# Mutating a minibinder against a bacterial nucleotidyl transferase domain

The target is a bacterial polymerase nucleotidyl transferase domain-containing protein, and the sequence used here may be just one domain of it.

Target sequence: MTVPVGKSLRPAIQRIADELKPEKIILFGSYAYGTPNSHSDVDLLVVLKTNTSLKERSWKVSRLLLPRPFPVDILVKTPKELETALRSGDFFLKEIMTRGKVLYERNK

The binder is a helical miniprotein of 64 residues.

Starting design: QPGPPMSIDQYAEIFEAILEKVSEEEVQRLWNRVKAIDVNDENARNFQEGFREAAKKRYLRRHQ

Predicted structure:
Amino acid sequence: MTVPVGKSLRPAIQRIADELKPEKIILFGSYAYGTPNSHSDVDLLVVLKTNTSLKERSWKVSRLLLPRPFPVDILVKTPKELETALRSGDFFLKEIMTRGKVLYERNK
Amino acid sequence: QPGPPMSIDQYAEIFEAILEKVSEEEVQRLWNRVKAIDVNDENARNFQEGFREAAKKRYLRRHQ
Repeated sequence: MTVPVGKSLRPAIQRIADELKPEKIILFGSYAYGTPNSHSDVDLLVVLKTNTSLKERSWKVSRLLLPRPFPVDILVKTPKELETALRSGDFFLKEIMTRGKVLYERNK
Repeated sequence: QPGPPMSIDQYAEIFEAILEKVSEEEVQRLWNRVKAIDVNDENARNFQEGFREAAKKRYLRRHQ
């Protein structure tokens, strides 16, 4: 049995947008382009300008997803890190950018 | 000996073991072949989704 992700996720996305002002938040993985089940994680890419460590980034986002009735994986990249990785042929990020669902975009 | 199609999770477990032992370049080559599969039945879909799930887990371990 899966939780209705759309109802639980939208308020959390809005909190991240309001608090951290990311460039984008993109849903990827099975909830975006696969077949989710009751054990599937909600996978989020948060594109955020920051100079903090990977762990601190994840923590900042994770705390804003509380309360959450589903497991979440969070990947945080700066715009420069994303640009560099895509230019280098990062297939994983390329799939996210082409098939992911944009849940939030600054200036939209 | 046909049984029910393998599940996404069963394929993912197999691919996790395989992908653990190969380079990033090899994962990319395998993914390019896997994503080109015509997904026209449940088994092909589960195969492709299983690979995608295993590749995701590998990536997140390296980038979190």

The site on the target mixes hydrophobic and polar surface. Phe91, Phe92 and Leu93 sit on a helix that also carries Glu95 and Arg99. Strands contribute Asp43, Asp73, Ile74 and Leu75, loops supply Tyr33, Thr35, Asp41 and Asp90, and Ser30 lies in another helical segment.

Each round mutates the best design so far and is compared with it. All structures and effects come from a model's prediction of the interface, and none has been confirmed by experiment.

## Round 1: Glu24Asp and Tyr59Phe

Two binder residues change together. Glu24, in helix 2, only grazes target Phe91. Tyr59, in helix 3, rests against target Leu75, Asp90 and Phe92 and makes a hydrogen bond to Asp90.

The pair is expected to hurt, so the starting design stays. Asp24 has no lasting contact, while Phe59 lies against target Leu75, Phe92 and Leu93 without the bond to Asp90. Elsewhere, binder Gln28 gains a hydrogen bond to the backbone of target Gly89, and binder Glu49 loses its hydrogen bonding to target Thr35. Removing the tyrosine hydroxyl is a plausible cause, though the two mutations cannot be judged separately.

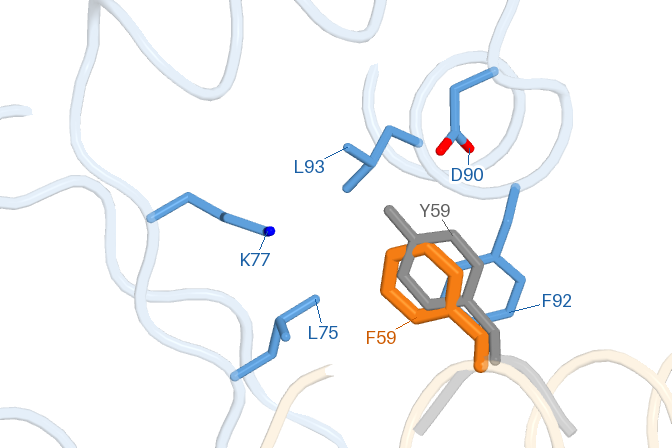
Tyr59Phe, with the old side chain in gray, the new one in orange, and target Leu75, Lys77, Asp90, Phe92 and Leu93 in blue. These views use one predicted model apiece and draw its polar contacts as dashes; the discussion ignores those that don't recur across predictions.

## Round 2: Ala55Leu

Ala55, in binder helix 3, is only just within reach of target Phe91 and Phe92. Leucine puts a larger hydrophobic side chain there.

The modelled interaction gets stronger, and Leu55 is carried forward. Its contact with the two rings is still light at this stage. Binder Lys56, however, gains salt bridges to target Asp41 and Asp73, while binder Glu49 lets go of target Thr35. The leucine may help by settling helix 3 in a way that suits the neighbouring lysine.

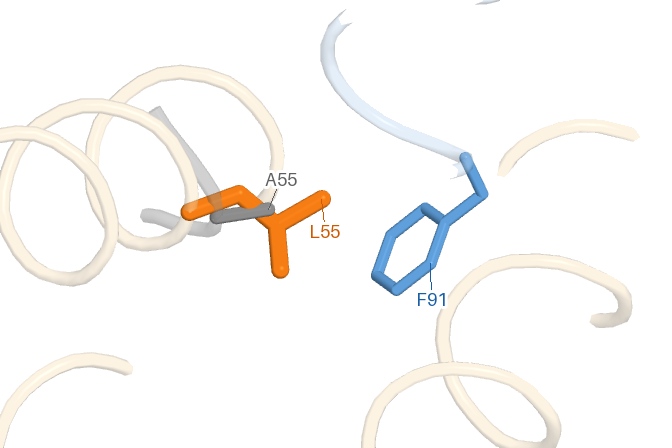
Ala55Leu beside target Phe91.

## Round 3: Gln28Glu and Trp31Met

Gln28 and Trp31 are both in binder helix 2, and both lean on target Phe91. One mutation adds a negative charge, and the other trades a rigid ring system for a slim, flexible chain.

The predicted effect is positive, and both mutations join Leu55. Glu28 and Met31 stay against Phe91, and Met31 also reaches target Glu95. In helix 3, Glu49 gains hydrogen bonds to target Ser30 and the Thr35 backbone, Arg52 meets target Gly29, and Lys56 leaves target Phe28. Methionine may fit around Phe91 more easily than tryptophan, but the credit belongs to the pair.

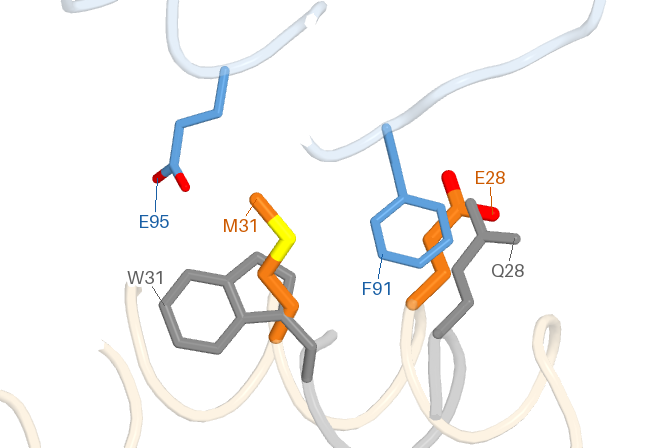
Gln28Glu and Trp31Met with target Phe91 and Glu95.

## Round 4: Val27Ala

Val27, also in binder helix 2, touches target Phe91. Alanine trims its branched side chain to a methyl group.

This is expected to help, and Ala27 is kept alongside Glu28, Met31 and Leu55. The alanine still touches Phe91, binder Leu55 now sits firmly against that ring, and binder Lys35 makes contact with target Glu95. A likely reading is that a smaller residue lets Phe91 settle between the two binder helices. Alanine also generally suits a helix better than valine does.

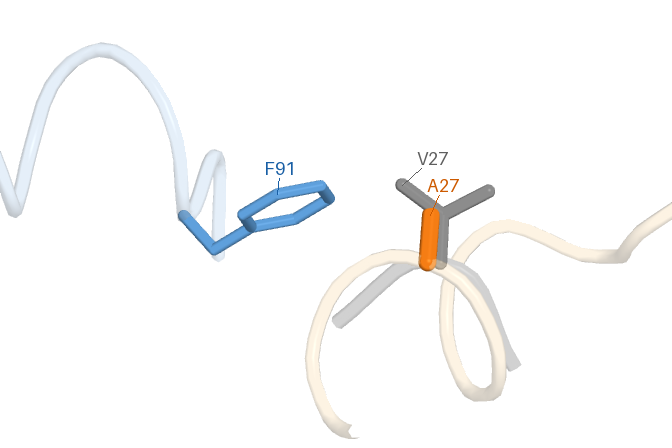
Val27Ala next to target Phe91.

## Round 5: Lys56Arg

Lys56, in binder helix 3, forms salt bridges with target Asp41, Asp43 and Asp73 and lies against Asp43, Asp73 and Phe92. Arginine keeps the positive charge but spreads it over a broad, flat group.

The modelled interaction gets much weaker, and lysine stays. Arg56 retains the salt bridges and the Phe92 contact, but it no longer fits closely against Asp43 and Asp73. Binder Lys35 also loses touch with target Glu95. This acidic cluster seems to select for shape as well as charge, favoring the compact ammonium tip of lysine.

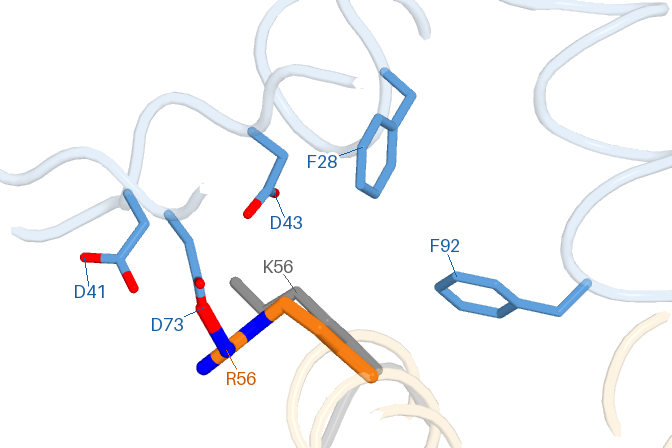
Lys56Arg among target Phe28, Asp41, Asp43, Asp73 and Phe92.

## Round 6: Gln64Val

Gln64 is the binder's C-terminal residue, just past helix 3. It hydrogen bonds to the backbone of target Ile74 and rests on Leu75.

The predicted effect of valine is negative, so the mutation is dropped. Val64 finds no stable partner, and the contact between binder Lys35 and target Glu95 disappears. An exposed strand backbone offers hydrogen bonds that a hydrocarbon side chain cannot make, which probably accounts for the loss.

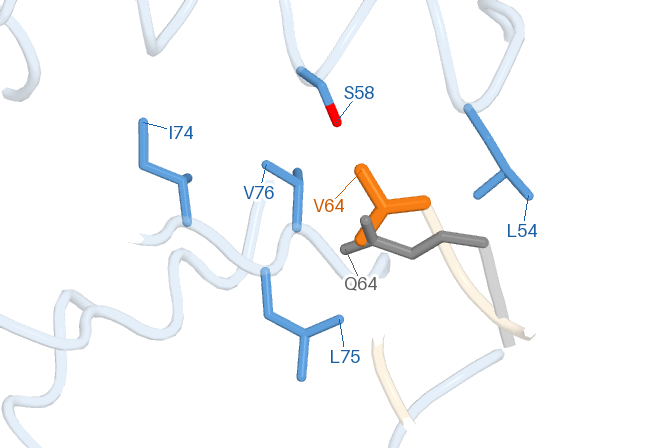
Gln64Val with target Leu54, Ser58, Ile74, Leu75 and Val76.

## Round 7: Tyr59Arg

In the best design so far, binder Tyr59 covers target Leu75, Asp90, Phe92 and Leu93 and hydrogen bonds to Asp90. Arginine replaces the ring with a long, charged chain.

This is expected to hurt badly, and tyrosine is retained. Arg59 touches only Phe92 and forms no salt bridge with Asp90. The whole binder shifts: its Ala27 and Met31 come off target Phe91, its Glu24 moves onto that ring, and its Leu60 meets target Phe28 and Phe92. The tyrosine ring appears to anchor the binder on this hydrophobic patch. That would fit round 1, where phenylalanine keeps the ring and the predicted penalty is smaller.

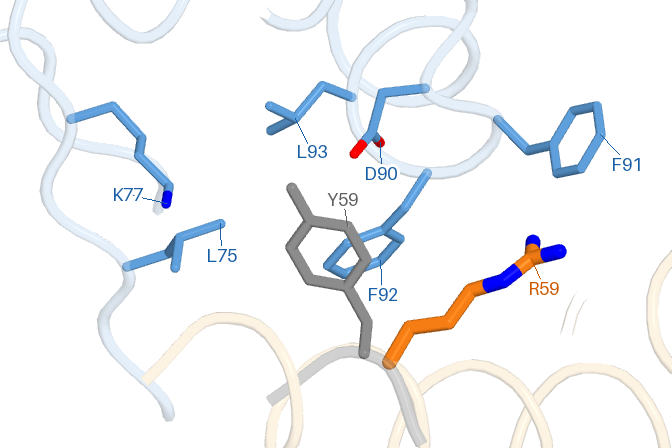
Tyr59Arg with target Leu75, Lys77, Asp90, Phe91, Phe92 and Leu93.

## Round 8: Leu60Ile

Leu60, in binder helix 3, only brushes target Asp73 and Leu75. Isoleucine is the same size but branches closer to the backbone.

The modelled interaction is essentially unchanged, and leucine stays. Ile60 skims Leu75, suggesting a peripheral position where branching matters little. Binder Lys35 loses its contact with target Glu95 here too, so that loss alone is unlikely to explain the setbacks in rounds 5 and 6.

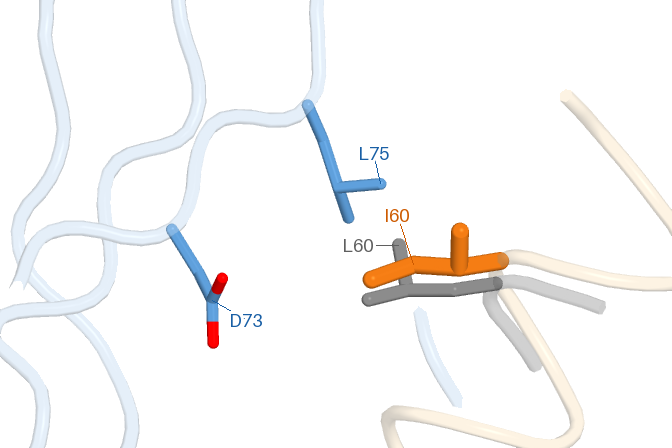
Leu60Ile near target Asp73 and Leu75.

## Round 9: Arg58Glu

Arg58, in binder helix 3, makes only glancing contact with target Phe91. Glutamate reverses its charge.

The predicted effect is negative, and the mutation is discarded. Glu58 has no persistent target contact, while binder Lys35 leaves target Glu95 and sits near the similarly charged Arg99. The contacts do not explain this well. One possibility is that a more negative binder is less suited to a site so rich in acidic residues.

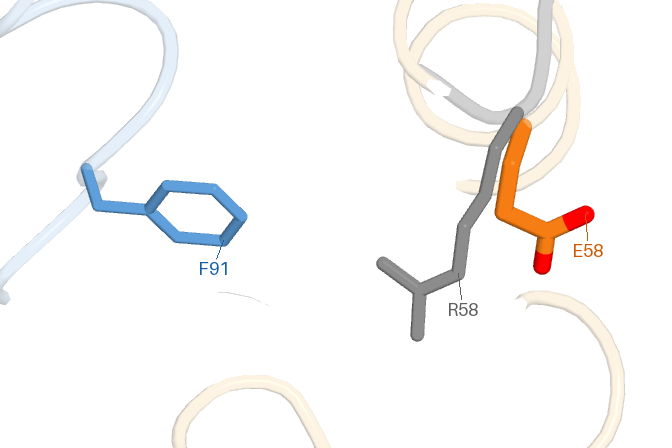
Arg58Glu with target Phe91.

## Round 10: Glu49Gln

Glu49, in binder helix 3, hydrogen bonds to target Ser30 and to both the side chain and backbone of Thr35, against which it also rests. Glutamine has nearly the same shape without the charge.

The modelled interaction weakens, so glutamate remains. Gln49 keeps only the bond to the Thr35 backbone. A carboxylate accepts hydrogen bonds through both oxygens, which probably suits this group of hydroxyl and backbone donors better than a neutral amide does.

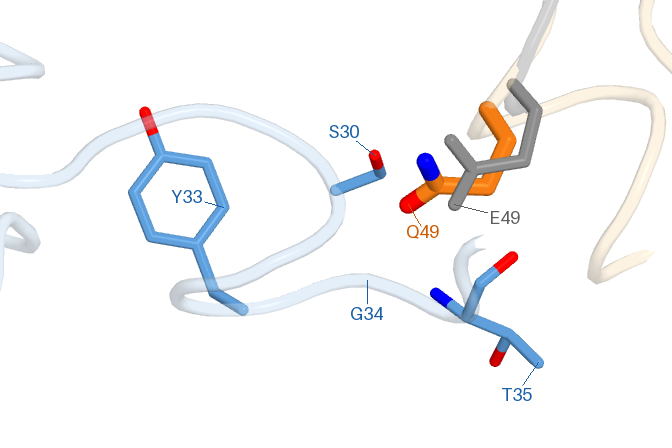
Glu49Gln beside target Ser30, Tyr33, Gly34 and Thr35.

## Round 11: Val39Thr

Val39 lies in the loop between binder helices 2 and 3 and has no regular contact with the target. Threonine swaps one of its methyl groups for a hydroxyl.

The predicted effect is neutral, and valine is kept. Thr39 does not engage the target either, as one might expect of a similarly sized replacement outside the interface.

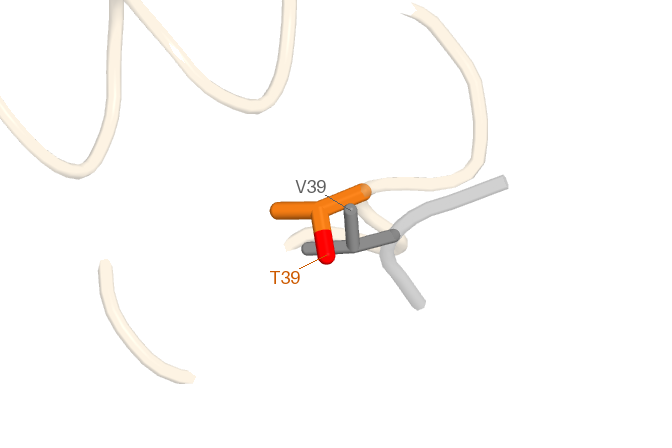
Val39Thr, with no target residue close enough to be drawn.

## Round 12: Ala27Trp

Ala27, in binder helix 2, sits against target Phe91. Tryptophan puts a large aromatic side chain in its place.

The predicted effect is strongly negative, and alanine stays. Trp27 still contacts Phe91, but binder Tyr59 loses target Leu75 and Leu93, binder Met31 loses target Glu95, and binder Glu53 comes near the like charge of target Asp43. New contacts from binder Leu60 to target Leu75 and binder Gln64 to target Ser58 do not compensate. With alanine ahead of both valine and tryptophan, the likely explanation is limited room: bulk here disturbs the fit elsewhere.

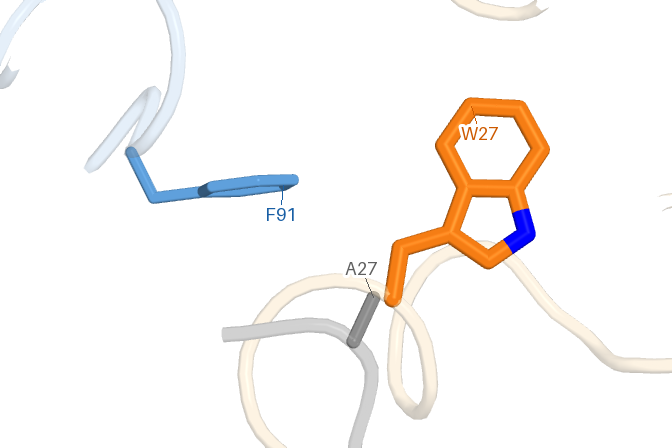
Ala27Trp next to target Phe91.

## Round 13: Gln64Ile

Binder Gln64, with its hydrogen bond to the target Ile74 backbone and its contact with Leu75, now becomes isoleucine.

The change is expected to hurt and is not kept. Ile64 merely grazes target Leu54. Farther away, binder Lys35 parts from target Glu95 and approaches Arg99, while binder Arg52 draws away from target Tyr33 and Arg99. Valine and isoleucine both give up the backbone hydrogen bond, which points to the glutamine amide as the useful feature.

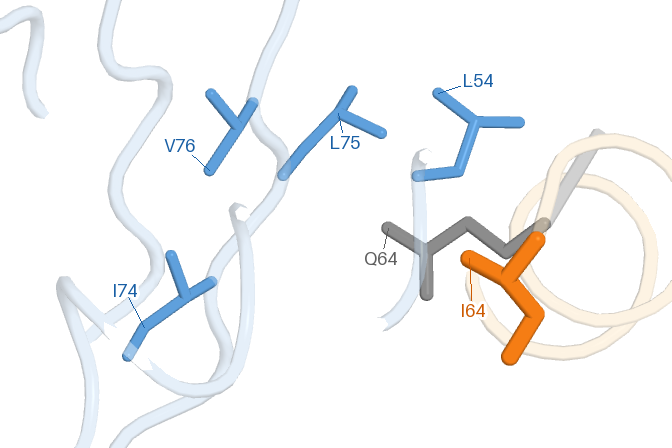
Gln64Ile with target Leu54, Ile74, Leu75 and Val76.

## Round 14: Glu20Asp

Glu20, in binder helix 1, makes no sustained contact with the target. Aspartate shortens it and preserves the charge.

The modelled interaction stays about the same, so Glu20 remains. Asp20 also lacks a partner. Binder Glu49 fits less closely against target Thr35, binder Arg52 leaves target Tyr33 and Arg99, and binder Lys35 nears Arg99, apparently at little net cost.

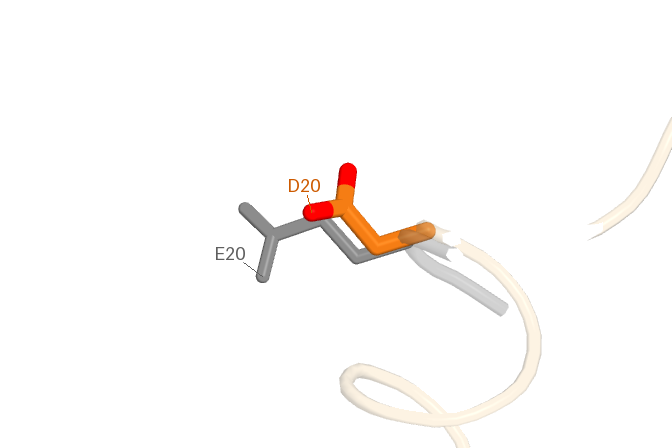
Glu20Asp, with no target residue near enough to show.

## Round 15: Pro5Val

Pro5 is in the binder's N-terminal loop and has no consistent target contact. Valine removes the ring that restrains the backbone.

This is expected neither to help nor to hurt, and proline stays. Val5 gains no contact, so this position probably contributes little to the interface.

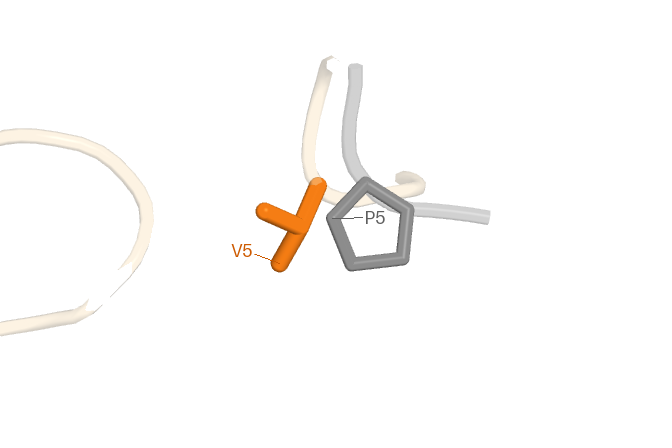
Pro5Val, with no target residue within drawing range.

## Round 16: Asp9Ser

Asp9, in binder helix 1, hydrogen bonds to target Asn37 in the starting design but has no stable contact in the best design so far. Serine removes its charge.

The prediction hardly moves, and aspartate is retained. Ser9 has no lasting partner, and binder Lys35 again drifts toward target Arg99. The early bond to Asn37 appears to be dispensable.

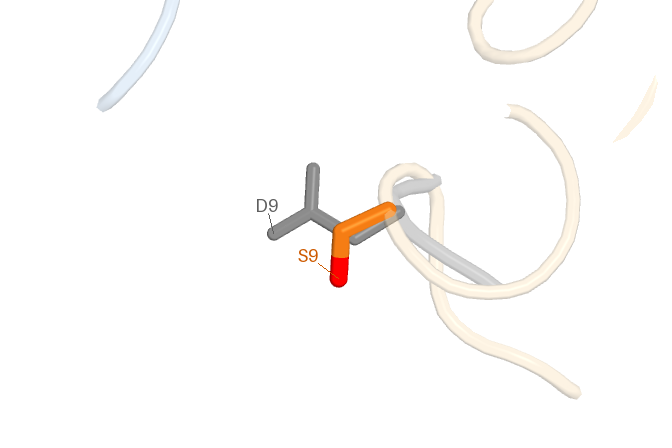
Asp9Ser, with no target residue close enough to appear.

## The best design overall

The best design is the one from round 4, carrying Val27Ala, Gln28Glu, Trp31Met and Ala55Leu. Its modelled interaction is much stronger than that of the starting design, and its interface is predicted with confidence.

Final design: QPGPPMSIDQYAEIFEAILEKVSEEEAERLMNRVKAIDVNDENARNFQEGFREALKKRYLRRHQ

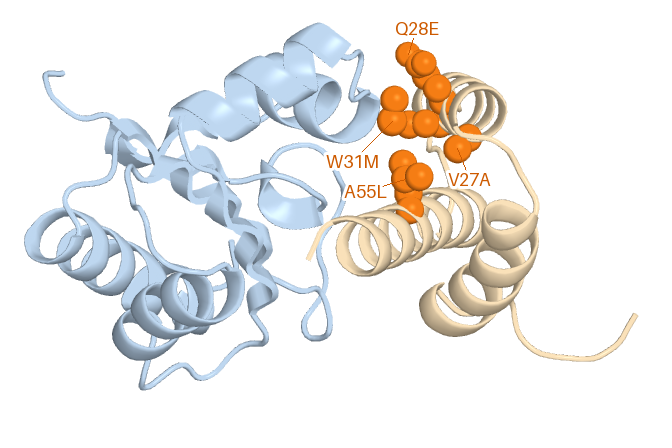
The whole final complex, with the target in pale blue, the binder in pale orange, and side chains that differ from the start as orange spheres.

## What this target wants from a binder

Around target Phe91, the predictions favor a close fit without crowding: a small alanine at binder position 27, a larger hydrophobic leucine at 55, and Glu28 with Met31, which are supported only as a pair.

Along helix 3 and its tail, they favor specific chemistry. Position 56 does best with lysine facing target Asp41, Asp43 and Asp73. Position 59 suits tyrosine, whose ring covers target Leu75, Phe92 and Leu93 while its hydroxyl reaches Asp90. Position 49 prefers a carboxylate for target Ser30 and Thr35, and position 64 an amide for the target Ile74 backbone.

The predictions argue against bulk at binder position 27, arginine at 56 or 59, glutamine at 49, glutamate at 58, and branched hydrophobic residues at 64. Positions 5, 9, 20, 39 and 60 each tolerate the one replacement tried, making them the likeliest places to vary the binder without changing its predicted binding.